Designing a minibinder against the YlqD protein

The target is the YlqD protein: MQIIKKVLIKQIVTEKSKEKLRNSFNDHKKRLEQECQQLRFEQRKLENKRNMSKQELSQRFQQEIKNRKEKMKLVDFKIEQLDILETGSEITEKEVEALVEVKEGSHWDKIMEESAIVIEDDVVTRIDE

The starting minibinder is: GKKEEISEEEFIRFAKIKLEEIKKNPDDPAFKLSVFKKIMKEAEGNPKLMKLAQKYLSNALYREQ

Co-folded model of the target and the binder:
Amino acid sequence: MQIIKKVLIKQIVTEKSKEKLRNSFNDHKKRLEQECQQLRFEQRKLENKRNMSKQELSQRFQQEIKNRKEKMKLVDFKIEQLDILETGSEITEKEVEALVEVKEGSHWDKIMEESAIVIEDDVVTRIDE
Amino acid sequence: GKKEEISEEEFIRFAKIKLEEIKKNPDDPAFKLSVFKKIMKEAEGNPKLMKLAQKYLSNALYREQ
């Protein structure tokens, strides 16, 4: 009988994988800044329509902008930690599913043991079954 | 021997509990940041705990999905 088992995808930290992650985080910050700009633009459009007070609009938009700025601070922390992360370390990027065979006589603890595929710069370098 | 220094096992349990708190509040970036900083502070000054903290934080910070 086959059952589904989770397999971890682990990435070896290299200068190349750090650069890729750093670029992804910088792209995320750029999108958050663009969202702040769009929020300011939408605020000005609604303020030119006469149905809402500028104070009420400002409070609504300030909360949304504050949320984005807090997310940007979190991204900055991720970059800071990335810069000190030791190369050669393993990080878990995601999980995938694999089929594993279960028979009479199978060792249950072995089957339930964590499996992993380790990737270094797009190459599978280790498989822990 | 050091007194009252948290063991590796205790630190691991502390970090896992704190990271689970983040999962319960997924839409609060300021809270997430405060939790991450608490974990780093608990490891401060202990090279083994700093390495563990970096391992657990990297899994929480960089995991996609």
């Amino acid at each position: 009988m086959q059952i589904i088992k989770k397999v971890l995808i682990k990435q070896i930290v290299t200068e190349k994988s750090k650069e890729k992650l750093r670029n992804s985080f910088n792209d995320h910050k750029k999108r958050l800044e663009q969202e702040c700009q769009q929020l300011r633009f939408e605020q000005r459009k609604l303020e030119n329509k006469r149905n809402m007070s500028k104070q009420e609009l400002s409070q609504r938009f300030q909360q949304e902008i504050k949320n984005r700025k807090e997310k940007m601070k979190l991204v900055d922390f991720k970059i800071e930690q990335l810069d000190i992360l030791e190369t050669g370390s393993e990080i878990t990027e995601k999980e995938v599913e694999a089929l594993v065979e279960v028979k009479e006589g199978s060792h249950w603890d072995k089957i339930m043991e964590e499996s992993a595929i380790v990737i270094e710069d797009d190459v599978v370098t280790r498989i822990d079954e | 021997g050091k007194k009252e220094e948290i063991s590796e096992e205790e630190f691991i349990r502390f970090a896992k509990i704190k990271l689970e708190e983040i999962k319960k509040n997924p839409d609060d970036p300021a809270f997430k940041l405060s939790v991450f900083k608490k974990i780093m502070k608990e490891a401060e000054g202990n090279p083994k705990l700093m390495k563990l903290a970096q391992k657990y934080l990297s899994n929480a910070l960089y995991r996609e999905q």

Every structure and binding outcome here is computed rather than measured, and reflects how a prediction model judges each variant's interface.

The first mutant is E64Y, and its predicted effect on binding is essentially nothing. Binder residue 64 sits in a loop and forms a backbone-to-backbone hydrogen bond with target E93, a bond that needs no particular side chain. Tyrosine keeps it and adds contact with target K94, while binder D28 comes close to the like-charged target E70. The starting design remains the running best.

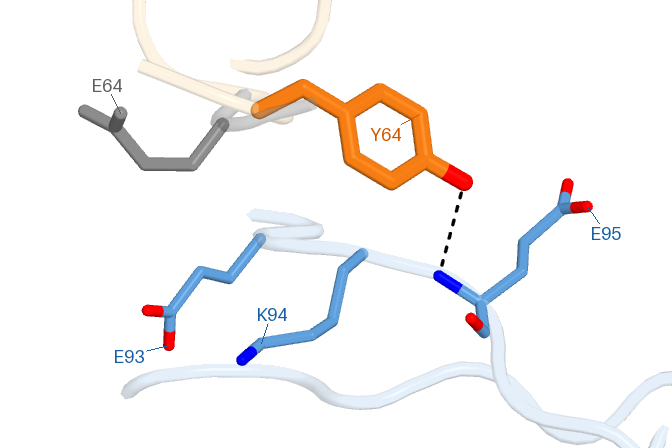
E64Y, with the old side chain in gray, the new one in orange, and target E93, K94 and E95 in blue. Each close-up shows one of several predicted models, with close polar atoms joined by dashes; some don't hold up in repeat predictions, and the text doesn't count them.

With Y62R in place, the target is predicted to be engaged far worse than by the running best. The tyrosine, on binder helix 3, nestles against target F25, L82 and I91 and hydrogen bonds to the backbone of K78 and L82. Arginine instead lies along target T92 through E95, forming a salt bridge with E95. That ion pair apparently cannot make up for leaving a hydrophobic pocket.

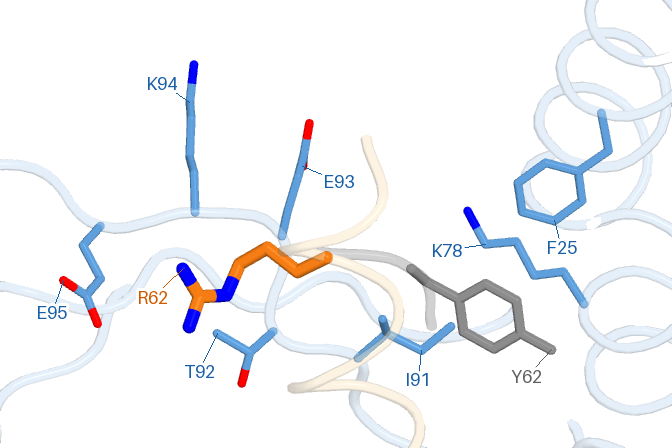
Y62R, shown with target F25, K78 and I91 through E95.

Incorporating P29A is expected to boost affinity. The proline, on binder helix 2, touches E70 and K71 on a target helix. Alanine keeps both and also reaches target L74, while binder R63 gains contact with target T92. A small, helix-friendly residue may let the two helices settle together more comfortably. This mutant becomes the running best.

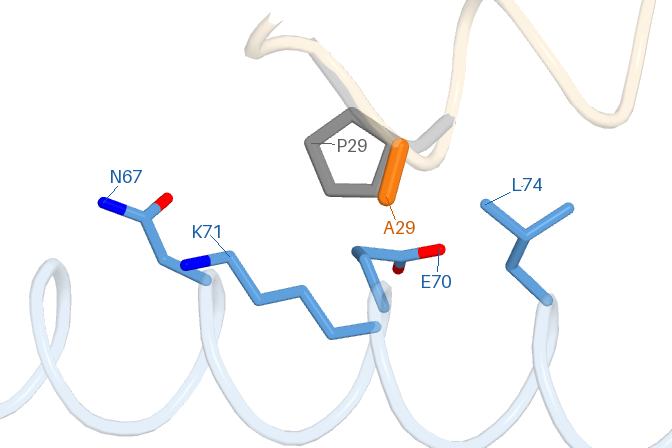
P29A beside target N67, E70, K71 and L74.

The modelled complex with the binder bearing L33W is far looser than with the running best. The leucine on helix 2 fits against target K73, L74 and F77. Tryptophan trades K73 for K78, and its neighbors lose their hold: binder A29 and F36 leave target L74, and binder A30 leaves target E70. The large ring is probably too bulky for this seam between helices.

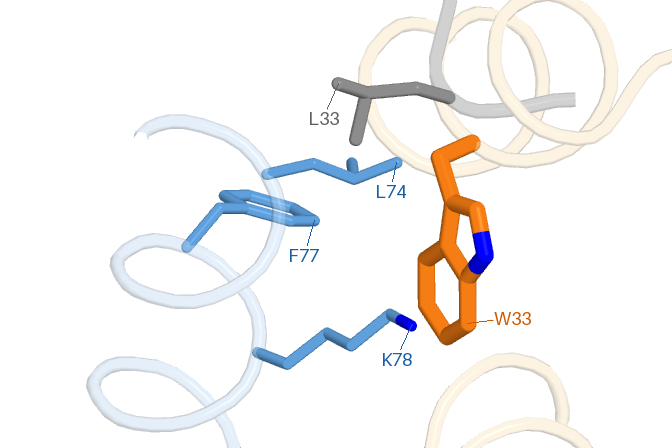
L33W with target L74, F77 and K78, the old binder overlaid on the new pose.

Together, Q54L, K55E and E64Y greatly weaken predicted binding. On helix 3, L54 makes firmer contact with target I84, and position 55 has no lasting partner before or after. Y64 loses the backbone bond to target E93, and binder Y62 loses its contact with target L82 and both hydrogen bonds. That disturbance may be the cost, but it cannot be assigned to one change.

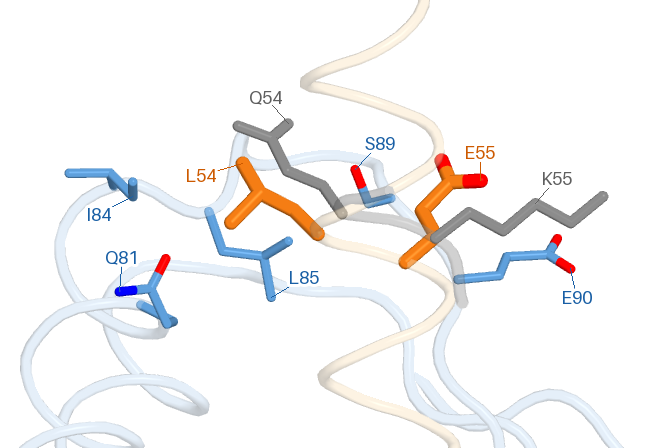
Q54L and K55E, shown with target Q81, I84, L85, S89 and E90.

Relative to the running best, the R63K mutant does next to nothing to computed binding. Lysine, at the end of helix 3, keeps arginine's salt bridge with target E95 and gives up the contact with target T92, which seems dispensable. The change is not carried forward.

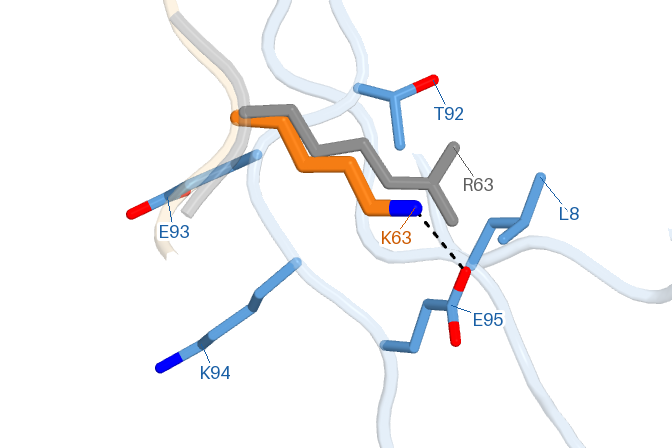
R63K with target L8 and T92 through E95.

With Y62F in place, the modelled binder engages the target about as well as the running best. Lacking the hydroxyl, phenylalanine loses the hydrogen bonds to the backbone of target K78 and L82. Its ring stays among target F25, K78, L82 and I91, and adds Q81 and L85. This suggests that filling the pocket matters more than the hydrogen bonds. The running best keeps tyrosine.

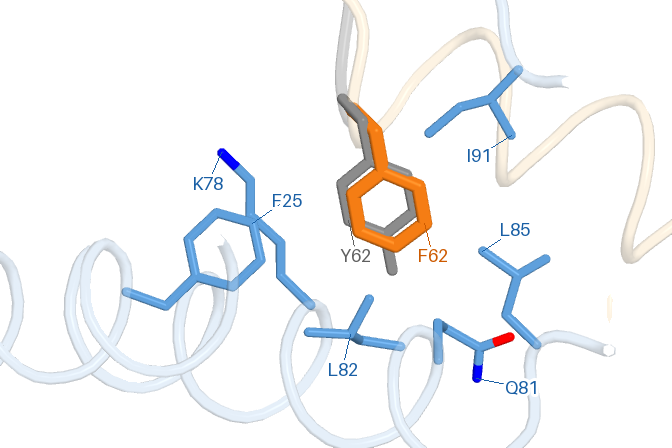
Y62F among target F25, K78, Q81, L82, L85 and I91.

Incorporating A30G, K32F and E64H is predicted to reduce affinity sharply. G30 only grazes target E70, where alanine made full contact. F32 meets target L74 as lysine did, and H64 keeps the backbone bond to target E93 but loses K94. Binder F36 also slips off target L74. Glycine may loosen helix 2, although this mutant does not isolate it.

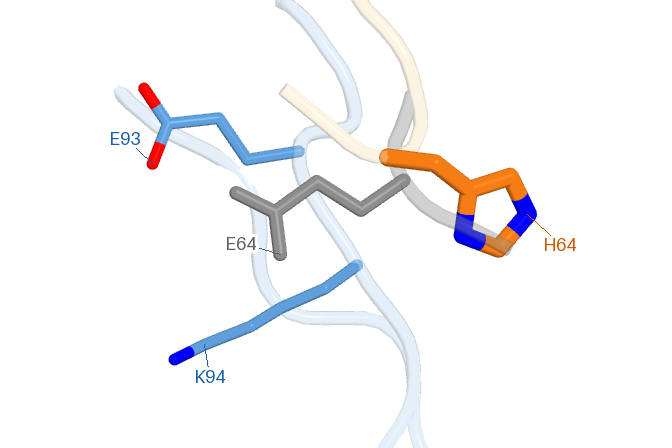
E64H next to target E93 and K94.

The complex formed with L33A, L61Q and E64S is predicted to be much looser than with the running best. No reliable pose emerges, so the new contacts are unknown. Previously, both leucines touched target F77, with binder L61 also reaching target K78 and Q81, and binder E64 bonded to target E93. Shrinking one leucine and making the other polar plausibly strips away too much hydrophobic surface.

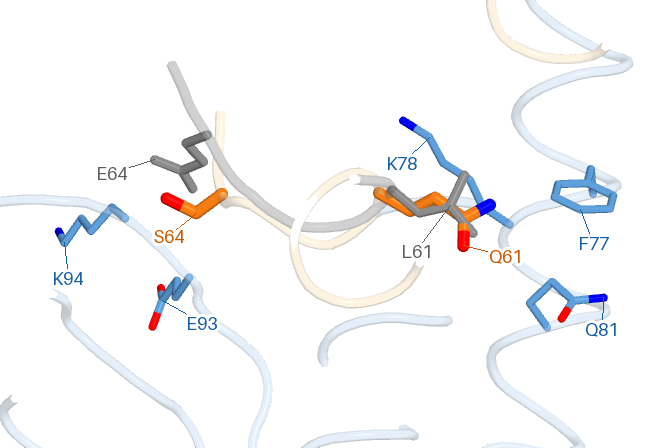
L61Q and E64S with target F77, K78, Q81, E93 and K94.

What K55E, N59P and R63W do to predicted binding is strengthen it. E55 merely brushes target T92. P59 replaces asparagine's hydrogen bond to the backbone of target T92 with close contact against T92 and E93, while binder S58 now bonds to that backbone. W63 gives up the salt bridge with target E95 and spreads across target Q11, L21, I91 and E93, and binder Y62 reaches L21 too. Burying more hydrophobic surface is a plausible explanation, though no single change can take the credit. All three join P29A in the running best.

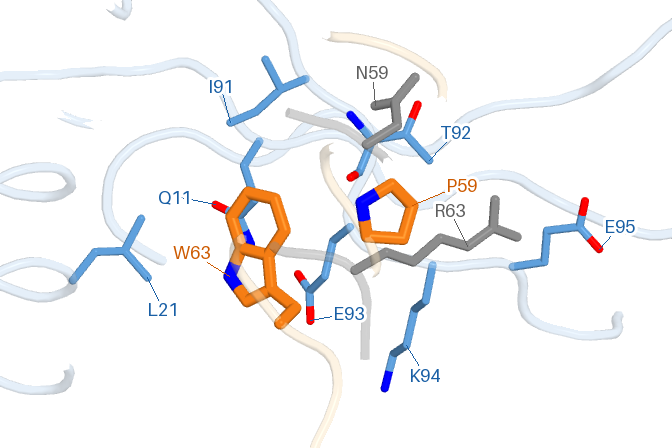
R63W and N59P with target Q11, L21 and I91 through E95.

Made on this new running best, Y62F again does essentially nothing to predicted binding. The ring still touches target F25, Q81, L82, L85 and I91, while losing L21 and the hydrogen bonds to the backbone of Q81 and L82. The hydroxyl looks optional in both settings, and tyrosine stays.

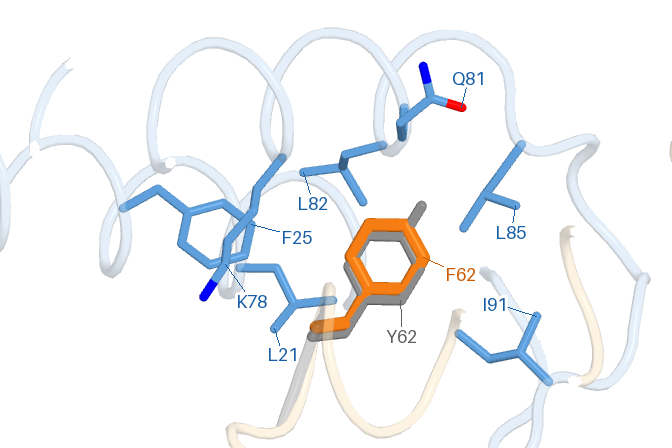
Y62F among target L21, F25, K78, Q81, L82, L85 and I91.

With A30N in place, the target is expected to be held about as well as by the running best. Asparagine rests against target E70 just as alanine does, so this spot on helix 2 seems to accept a modest polar side chain without profiting from it. Alanine is retained.

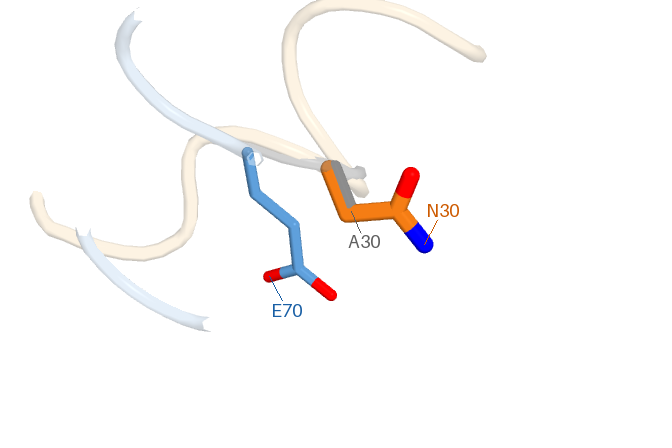
A30N beside target E70.

Incorporating S58A is not predicted to alter affinity appreciably. Alanine cannot make serine's hydrogen bond to the backbone of target T92 and leans on target I91 instead. Binder Q54 gains target L85, while binder P59 and W63 lose target T92 and L21, respectively. The gains and losses may roughly cancel, and serine stays.

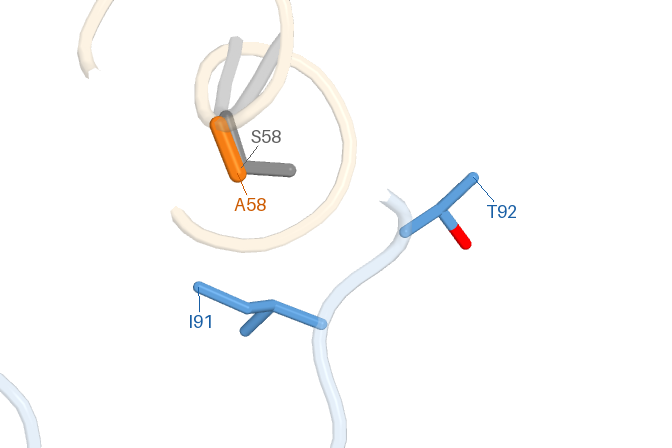
S58A with target I91 and T92.

The computed complex with the binder bearing Q54T is about as tight as with the running best. Glutamine hydrogen bonds to target Q81, whereas the shorter threonine only skims target L85 and I91. That bond appears to contribute little, and the running best is unchanged.

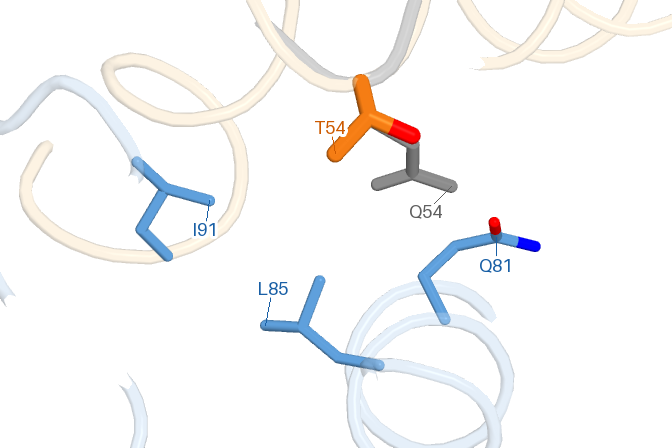
Q54T near target Q81, L85 and I91.

The combination of A29N, M40S and Q54M weakens modelled binding greatly. N29 keeps alanine's contacts with target E70, K71 and L74, and S40, like the methionine before it, hardly reaches target F77 and Q81. M54 exchanges the hydrogen bond to target Q81 for contact with L85 and I91. Binder Y62 also loses Q81, and binder D28 approaches the similarly negative target E70. These modest shifts do not clearly explain so large a drop.

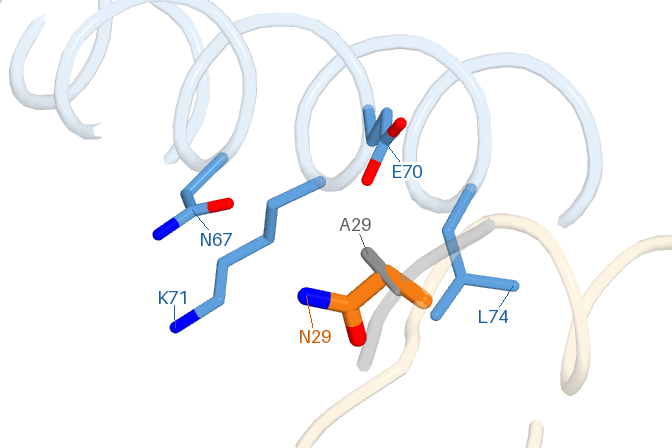
A29N beside target N67, E70, K71 and L74.

What the mutant with A29L, F36H and K37H does to predicted binding is reduce it steeply. All three changes lie on helix 2, and the binder shifts on the target. L29 loses target E70, H36 loses target L74, and H37 keeps only a trace of lysine's contact with target F77. Binder A30 and K32 lose their contacts as well. A bulkier residue 29 and a more polar residue 36 could each unsettle this face.

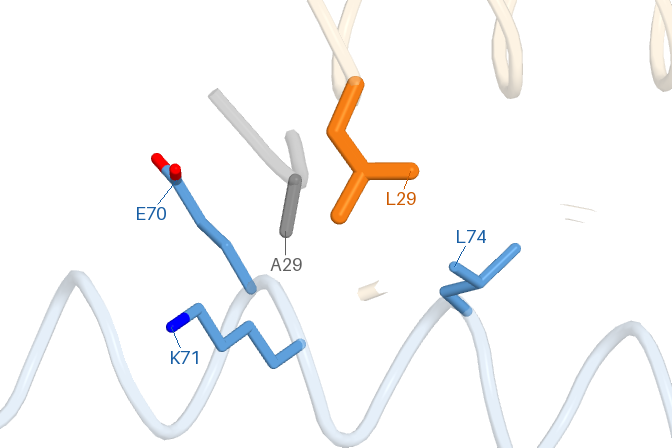
A29L with target E70, K71 and L74.

With A29I, A30R and K37W in place, predicted engagement is far worse than with the running best. I29 touches the same target residues as alanine. R30 forms a salt bridge with target E70 but also sits near the positive target K66, and W37 scarcely meets target F77, where lysine lay. Repulsion or added bulk may be responsible, though the contacts leave the cause open.

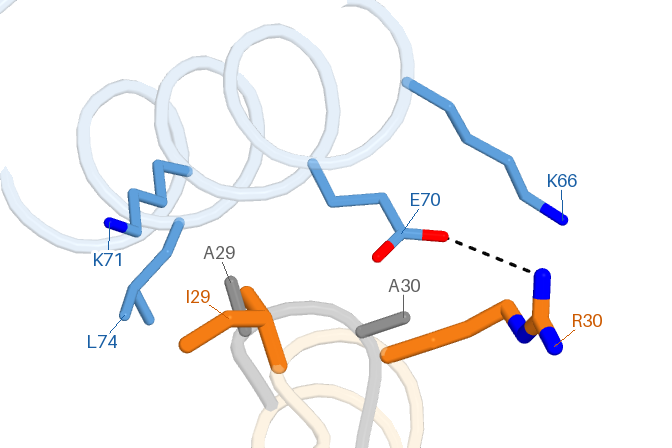
A29I and A30R with target K66, E70, K71 and L74.

Incorporating F36Q, L61F and Y62E is expected to cut affinity severely. Q36 keeps target F77 but loses L74, and F61 leaves target F77 and Q81 for a glancing contact with K78. E62 abandons the hydrophobic pocket for target K94. The pose shifts, and binder P59 comes away from the target strand. As with arginine, a charge at position 62 seems ill suited to the pocket, although the other changes may share the blame.

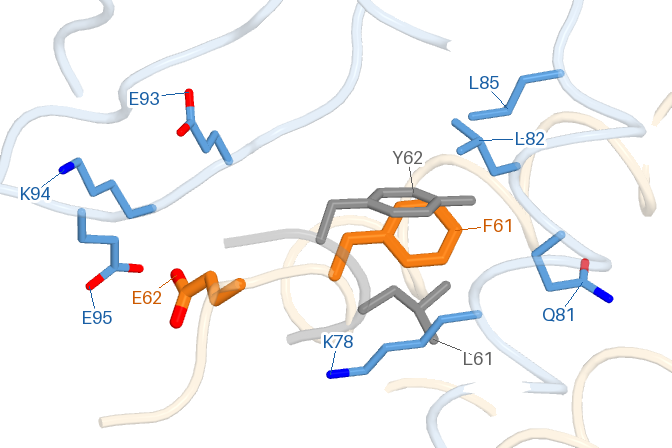
Y62E and L61F with target K78, Q81, L82, L85 and E93 through E95.

The best design overall carries P29A, K55E, N59P and R63W, and is predicted to bind far better than the start, with a confidently modelled interface: GKKEEISEEEFIRFAKIKLEEIKKNPDDAAFKLSVFKKIMKEAEGNPKLMKLAQEYLSPALYWEQ

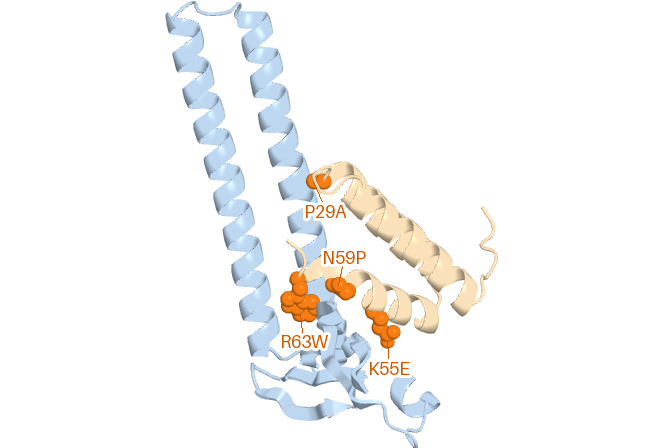
The final complex, with the target in pale blue, the binder in pale orange, and side chains that differ from the start as orange spheres.

The predictions favor a binder that covers two largely hydrophobic patches on YlqD. One is the helical face around target L74 and F77, met by binder A29, K32, L33, F36, K37 and L61. Here they favor alanine over proline at 29, leucine over tryptophan at 33, and either alanine or asparagine at 30. Keeping F36, K37 and L61 and avoiding larger residues at 29 looks prudent, though that evidence comes only from combined changes.

The other patch is lined by target L21, F25, L82, L85 and I91. It calls for an aromatic ring at binder position 62, either tyrosine or phenylalanine, with W63 alongside and P59 against the target strand, a pair favored as a package with E55. The side-chain hydrogen bonds from binder positions 54, 58 and 62 can each be given up at little predicted cost. The things to avoid are a charge at 62, crowding along helix 2, and trading hydrophobic contacts for small or polar side chains.